Designing a nanobody against HesB

How does a binder grip a patch of hydrophobic side chains while also satisfying the backbone groups and charges around it? That is the problem posed by this site on the Fe-S cluster assembly protein HesB from Nocardioides plantarum. All the structures here, and every gain, loss or lack of effect, are computed estimates rather than measurements.

The target is: MLTLTENASTIVRDITAQPEHTETAGLRIAADGDPSSFTIAPVTGAEPADLVVEQAGATVFLDEGAAEVLDDKILDAAIDDQGRVEFALAHQA

The starting nanobody is: EVQLLESGGGLVQAGDSLRLSCAASGRTSSIRTMGWFRQAPGKEREFVAAIKLSKDDPYYADSVKGRFTISRDNAKNTVYLQMNSLKPEDTAIYYCAADTAIRLGIPYRESDYDYWGQGTQVTVSS

The predicted pose of the binder on its target:
Amino acid sequence: MLTLTENASTIVRDITAQPEHTETAGLRIAADGDPSSFTIAPVTGAEPADLVVEQAGATVFLDEGAAEVLDDKILDAAIDDQGRVEFALAHQA
Amino acid sequence: EVQLLESGGGLVQAGDSLRLSCAASGRTSSIRTMGWFRQAPGKEREFVAAIKLSKDDPYYADSVKGRFTISRDNAKNTVYLQMNSLKPEDTAIYYCAADTAIRLGIPYRESDYDYWGQGTQVTVSS
Repeated sequence: MLTLTENASTIVRDITAQPEHTETAGLRIAADGDPSSFTIAPVTGAEPADLVVEQAGATVFLDEGAAEVLDDKILDAAIDDQGRVEFALAHQA
Repeated sequence: EVQLLESGGGLVQAGDSLRLSCAASGRTSSIRTMGWFRQAPGKEREFVAAIKLSKDDPYYADSVKGRFTISRDNAKNTVYLQMNSLKPEDTAIYYCAADTAIRLGIPYRESDYDYWGQGTQVTVSS
């Protein structure tokens, strides 16, 4: 199962804590048919077939392709020098 | 809206070097990755190189790896493609492209890119 670093959990919580977004909001990672490139966006809720990952108050939704490929990965995040959020992957083992 | 303007194309001989430039203007803060594609006569447009702007992290197609270098100048919102050891098969129209999506991985497909320049011709004679 995908896991998050402490930095990633903090950043995901911050991104998804919009006034219009309630307790169903999360960060969605989608393959959209391409297992080498995943799009990432905040959403107000999961799609019906999404895998839901919750860790340290952060909620991530994975489409079927992303769930399969990212099962053994660690999601990390950081803020770049322009204040933009960047995400990266590492292996768990 | 983002506008991209390529320059630096021309006619050179095999073994020569050439440097392409792509200047971005408009809402450049939305750009996450800049890339180069090329289209030879009668062929599909193909990926050449890309650079993720946040980490200055370059990526190359196998056919150009070791010969081409992508780089950028943050102060000028400009990306460069240094092309060394040019071959006749490098002859193509070279297009600059910009991707604004947040991604894990590299956008290798032309459908991944939101904005495109009009292209610059590179011709390599033997």

We number each chain sequentially, without an antibody scheme. At the start, the binder's CDR3 sets Ile102 and Leu104 against hydrophobic strand residues and pairs its backbone with target Ile40 and Phe38, while binder Arg109 reaches target Asp34. CDR1 meets another strand, from target Arg84 to Glu86. Each design makes changes to the best binder so far, which we call the parent, and is compared with it.

1. We begin with I106F and D114N, both in CDR3, and predicted affinity falls. Binder Ile106 only grazes target Ser36 and Ser37, and binder Asp114 has no lasting partner on the target. The new design cannot be placed with confidence, and those sparse contacts do not explain the loss.

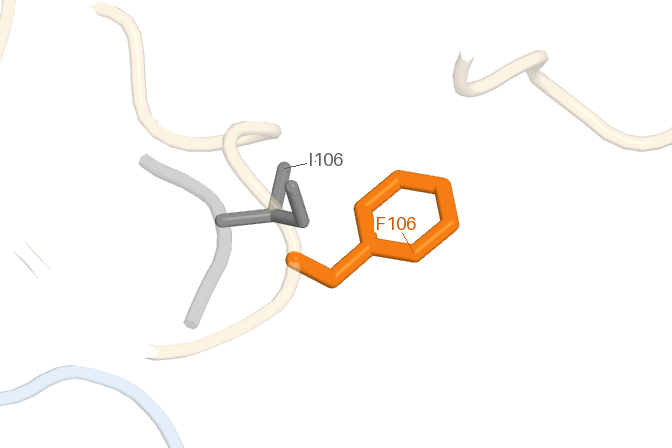
Close-up of I106F, with the old side chain gray and the new one orange; target residues, blue in other close-ups, are too distant to be drawn. Here and below, any dashes link polar atoms that lie close in one sampled model; the text goes by what most predictions agree on, which may be fewer bonds.

2. R32F in CDR1 with I102Q in CDR3 is far inferior by the score. In the parent, Arg32 forms a salt bridge with target Glu86 and a hydrogen bond to the backbone of target Val85, while Ile102 rests against target Ile40 and Phe87. No reliable pose emerges. A polar amide plausibly suits that hydrophobic surface poorly, but either change could contribute.

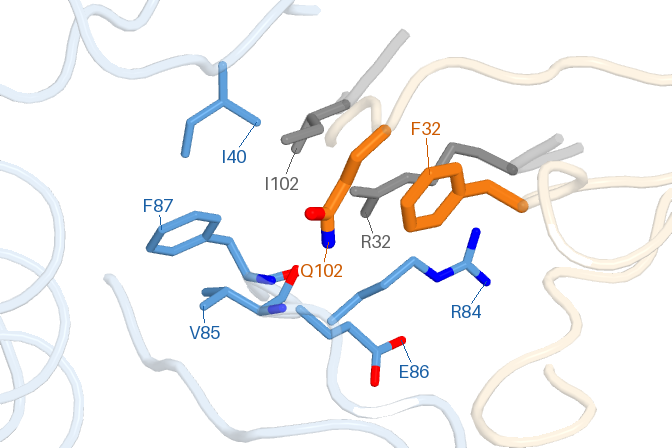
I102Q and R32F beside target Ile40, Arg84, Val85, Glu86 and Phe87.

3. With I31R in CDR1, plus I102A and I106F in CDR3, predicted affinity is lower. Binder Ile31 hydrogen-bonds to target Arg84 through its backbone. Arginine could keep that bond but brings a like charge, and alanine at 102 offers much less surface to target Ile40 and Phe87. Lacking a dependable structure, we can only suspect these costs.

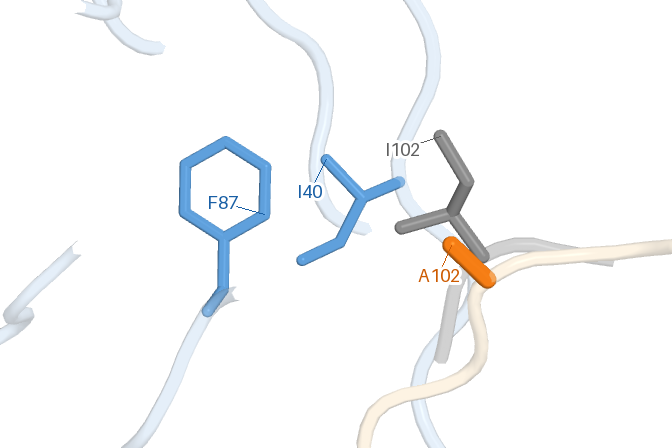
I102A laid onto the parent's pose, with target Ile40 and Phe87.

4. S29N, S54E and L104N, one change in each CDR, are computed to be strongly unfavorable. Binder Leu104 nestles among target Ile29, Phe38, Ile40, Leu75, Phe87, Ala88 and Leu89, where burying asparagine would probably leave its amide short of partners. Glutamate at binder position 54 also adds negative charge near target Asp80 and Glu86, and binder Ser29 has a backbone bond to target Arg84 at stake. The resulting pose is uncertain.

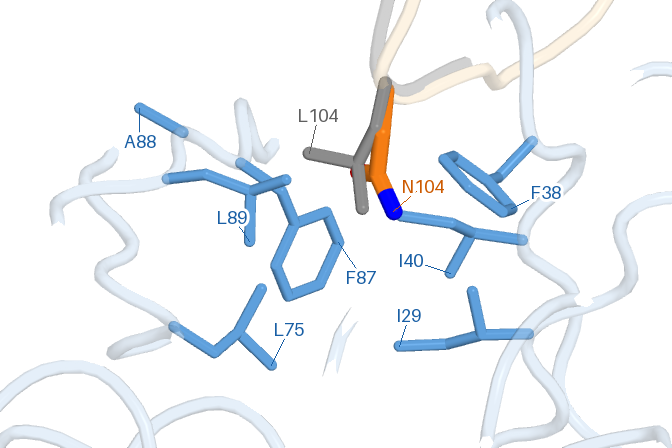
L104N laid onto the parent's pose, among target residues including Ile29, Phe38, Ile40 and Leu75.

5. Predicted affinity falls sharply with I102G, R103N and R109S. These CDR3 changes remove the side chain covering target Ile40 and Phe87, the arginine lying along target Phe38 and Thr39, and the charge paired with target Asp34. No convincing complex results, and we cannot apportion the loss.

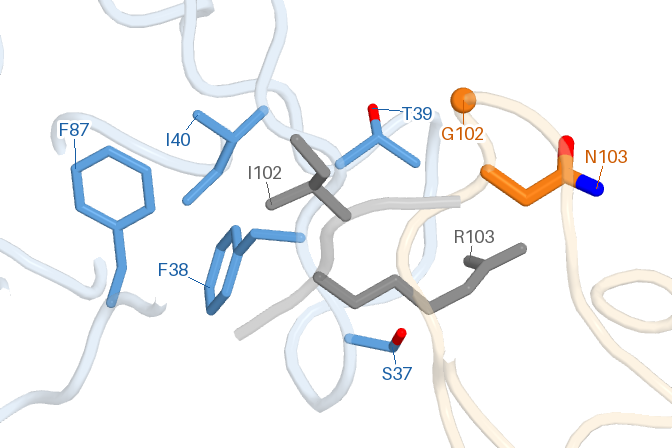
I102G and R103N laid onto the parent's pose, with target Phe38, Thr39, Ile40 and Phe87.

6. The design carrying R32L and I102P is far inferior by the score. Proline has no backbone NH and restricts the loop, so it may disturb the parent's backbone pairing with target Ile40. Leucine, meanwhile, cannot reproduce the polar contacts of binder Arg32. With the binder's placement unresolved, both remain inferences.

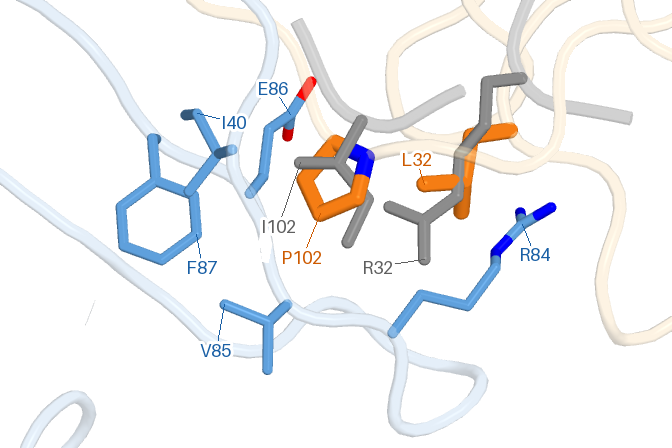
I102P and R32L near target Ile40, Arg84, Glu86 and Phe87.

7. Now take S29T and R32E in CDR1, with L104F in CDR3: predicted affinity is much lower. Glutamate reverses the charge facing target Glu86. Phenylalanine keeps binder position 104 hydrophobic, but its rigid ring may be too large for the space leucine occupies between target Phe38, Ile40 and Leu75. We have no trustworthy pose to confirm this.

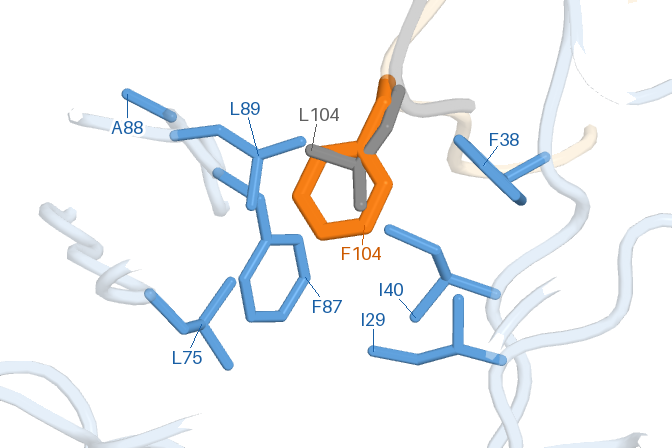
L104F among target Ile29, Phe38, Ile40, Leu75, Phe87 and Leu89.

8. I31E in CDR1, with G105L and R109N in CDR3, is computed to be highly unfavorable. Asparagine cannot keep the salt bridge to target Asp34. Binder Gly105 just brushes target Ser36 and Ser37, where leucine might crowd the loop or limit its bending. The design settles into no clear pose.

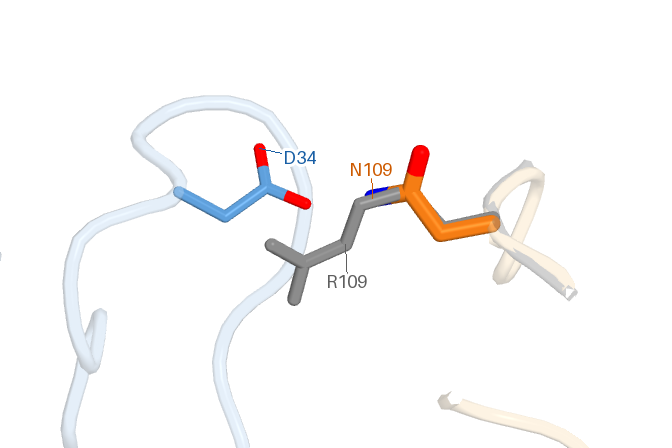
R109N laid onto the parent's pose, with target Asp34.

9. Under R103N and P107Q, both in CDR3, predicted affinity falls steeply. Asparagine is probably too short to lie along target Phe38 and Thr39 as arginine does. Binder Pro107 hardly reaches target Ser37, but its ring may help shape the loop. The new complex is too uncertain to tell these ideas apart.

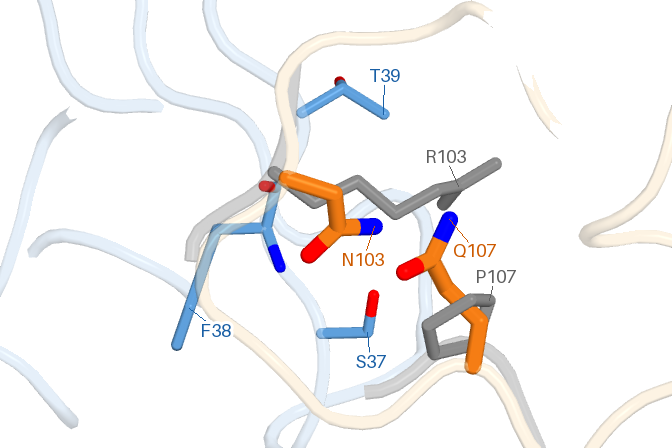
R103N and P107Q laid onto the parent's pose, with target Ser37, Phe38 and Thr39.

10. R32V and R103F give a much lower predicted affinity. Two binder arginines, one paired with target Glu86 and one against target Phe38 and Thr39, become hydrophobic, and no firm pose is found. Losing both positive charges may be costly at a site bordered by acidic residues.

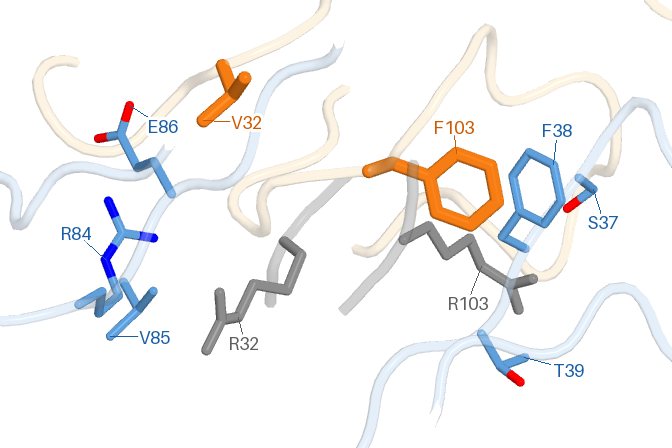
R103F and R32V with target Phe38, Thr39, Arg84 and Glu86.

11. The neighboring CDR3 changes L104I and G105R are computed to be strongly unfavorable. Isoleucine keeps leucine's size and hydrophobicity but branches closer to the backbone. Arginine adds bulk where glycine skims target Ser36 and Ser37. That is the larger chemical departure, though without a credible pose we cannot assign the blame.

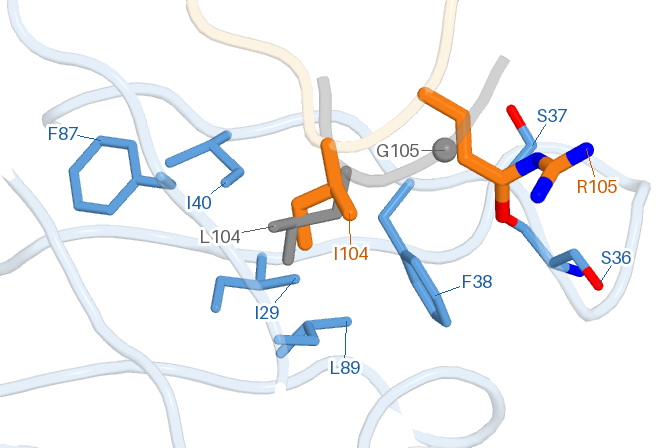
L104I and G105R with target Ser36, Ser37, Phe38 and Ile40.

12. Pair L104I with I106P, and the design is far inferior by the score. One change reshapes the side chain in the target's hydrophobic patch, and the other stiffens CDR3 near target Ser36 and Ser37. The binder has no assured placement, and the old contacts do not explain so large a loss. Our parent is still the starting nanobody.

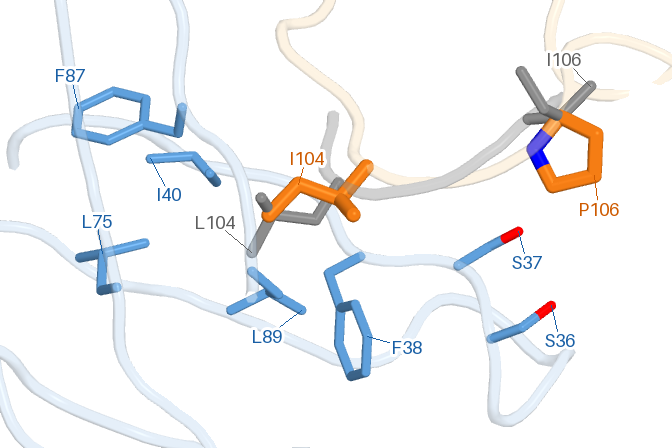
L104I and I106P with target Ser36, Ser37, Phe38, Ile40 and Leu75.

13. With I102W, L104I and Y108K, all in CDR3, predicted affinity rises. Binder Trp102 keeps the contacts with target Ile40 and Phe87 and extends to target Ile15 and Pro42. Binder Ile104 stays in the patch but gives up target Phe87 and Ala88, and both backbone pairings survive. Binder Lys108 hydrogen-bonds to target Ser36, where tyrosine had no stable contact. The broad indole plausibly covers more hydrophobic surface, although its effect is not isolated. All three changes pass into the new parent.

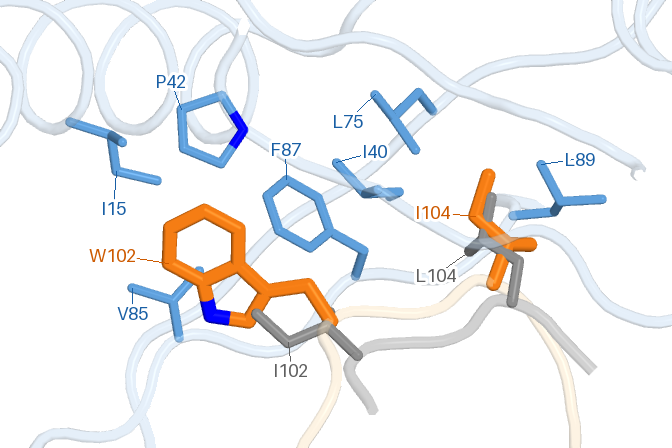
L104I and I102W with target Ile15, Ile40, Pro42, Leu75 and Phe87.

14. R32N in CDR1 with S54A in CDR2 is superior by the score. Binder Arg32 was bonding to the backbone of target Val85 and leaning on target Glu86; asparagine only grazes that strand. Alanine, like serine, sits against target Asp80 and Glu86. Elsewhere, binder Thr28 and Leu53 pick up target Arg84, and binder Lys52 packs against target Glu86, while Trp102 loses touch with target Pro42. Smaller side chains may let these loops settle differently along the strand. We carry both changes forward.

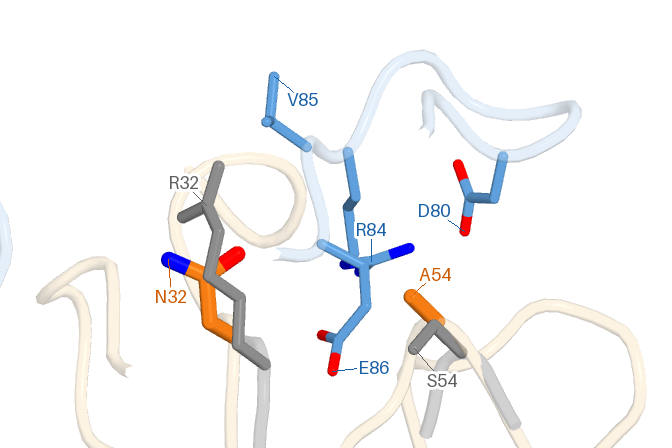
S54A and R32N beside target Asp80, Arg84, Val85 and Glu86.

15. I106P and D112Q, in CDR3, are computed to be favorable. Glutamine removes a negative charge near target Asp34, which probably eases repulsion. Proline, like isoleucine, scarcely meets target Ser36 and Ser37. CDR2 also adjusts: Ala54 trades target Asp80 for Arg84 and Val85, Lys55 reaches target Ala78, and Lys52 loses its salt bridge to target Glu86 and its hydrogen bond to target Phe87. This becomes the parent. Notice that it contains both changes from design 12, so their effect appears to depend on the surrounding sequence.

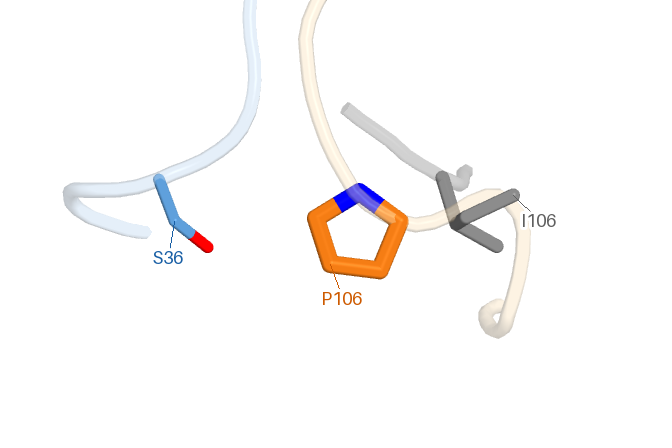
I106P beside target Ser36.

16. For I31T in CDR1, with K52N and A54I in CDR2, predicted affinity is much lower. Threonine keeps the backbone bond to target Arg84, and isoleucine touches the same residues as alanine, but asparagine largely withdraws from target Glu86. Binder Lys55 loses contacts with target Ala78 and Glu86, binder Asp57 leaves that same glutamate, and binder Arg72 approaches the like charge of target Arg84. Extra bulk at 54 or shorter reach at 52 may unseat CDR2. We keep the parent.

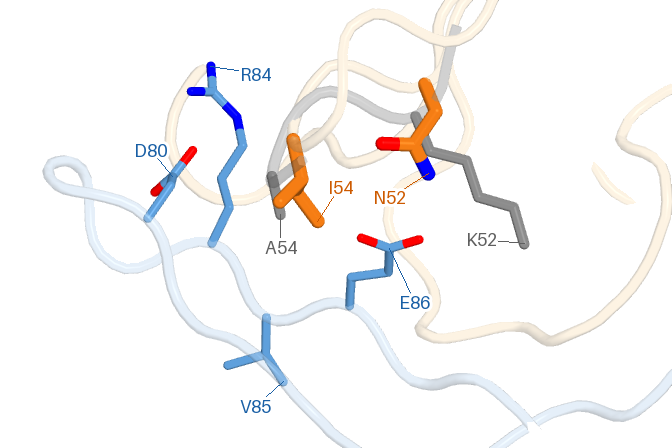
A54I and K52N beside target Asp80, Arg84, Val85 and Glu86.

17. R103Q, I104F and R109S in CDR3 make predicted affinity fall sharply. In this parent, Arg103 forms a salt bridge with target Asp32 and Arg109 with target Asp34, and neutral replacements can supply neither. Phenylalanine may again overfill the space beside target Phe38 and Leu75, though the new pose is unreliable. None of these changes is kept.

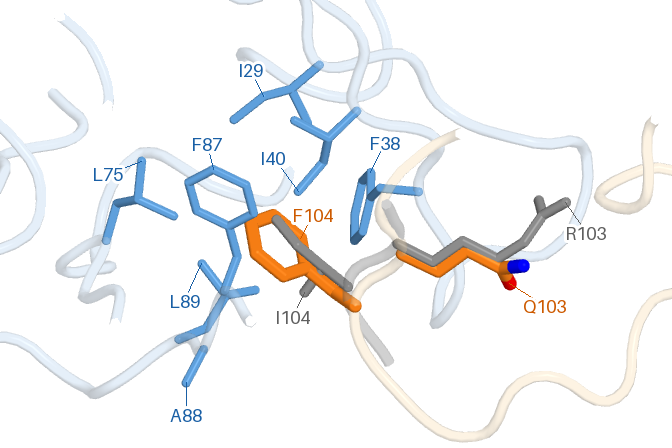
I104F and R103Q with target Ile29, Phe38, Ile40, Leu75 and Leu89.

The best overall is design 15, which is far superior to the start by the score and has a confidently predicted interface. It carries R32N, S54A, I102W, L104I, I106P, Y108K and D112Q.

Its sequence is: EVQLLESGGGLVQAGDSLRLSCAASGRTSSINTMGWFRQAPGKEREFVAAIKLAKDDPYYADSVKGRFTISRDNAKNTVYLQMNSLKPEDTAIYYCAADTAWRIGPPKRESQYDYWGQGTQVTVSS

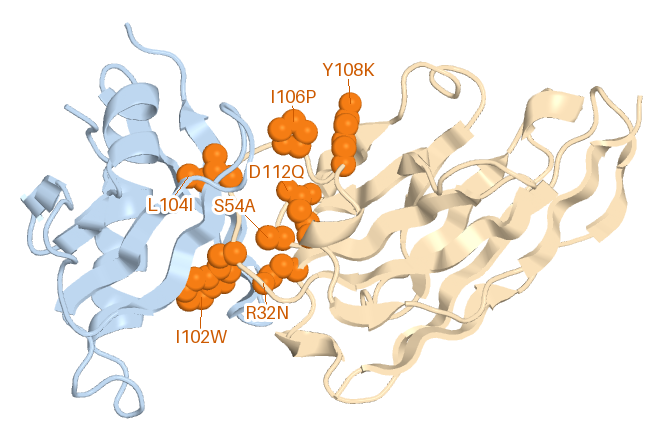
The whole final complex, with the target pale blue, the binder pale orange and side chains that differ from the start as orange spheres.

So what does this target want? The predictions favor a CDR3 that pairs its backbone with target Phe38 and Ile40 and presents two hydrophobic side chains: a large one at 102, with tryptophan in the best design, and a branched aliphatic one at 104. Beside them, they favor arginines at binder positions 103 and 109 to meet target Asp32 and Asp34, with a neutral residue at binder position 112. Along target Arg84 to Glu86, the favored binder offers backbone hydrogen bonds from Thr28, Ile31 and Lys55, with packing from Lys52, Leu53 and a small Ala54. Its original Arg32 is dispensable in that setting.

The predictions disfavor designs with small, polar or proline residues at 102, asparagine or phenylalanine at 104, bulk at 54 or 105, or the loss of either CDR3 arginine. Because every design combines changes, these are preferences inferred from combinations, and a change that accompanies a loss in one parent may still suit another.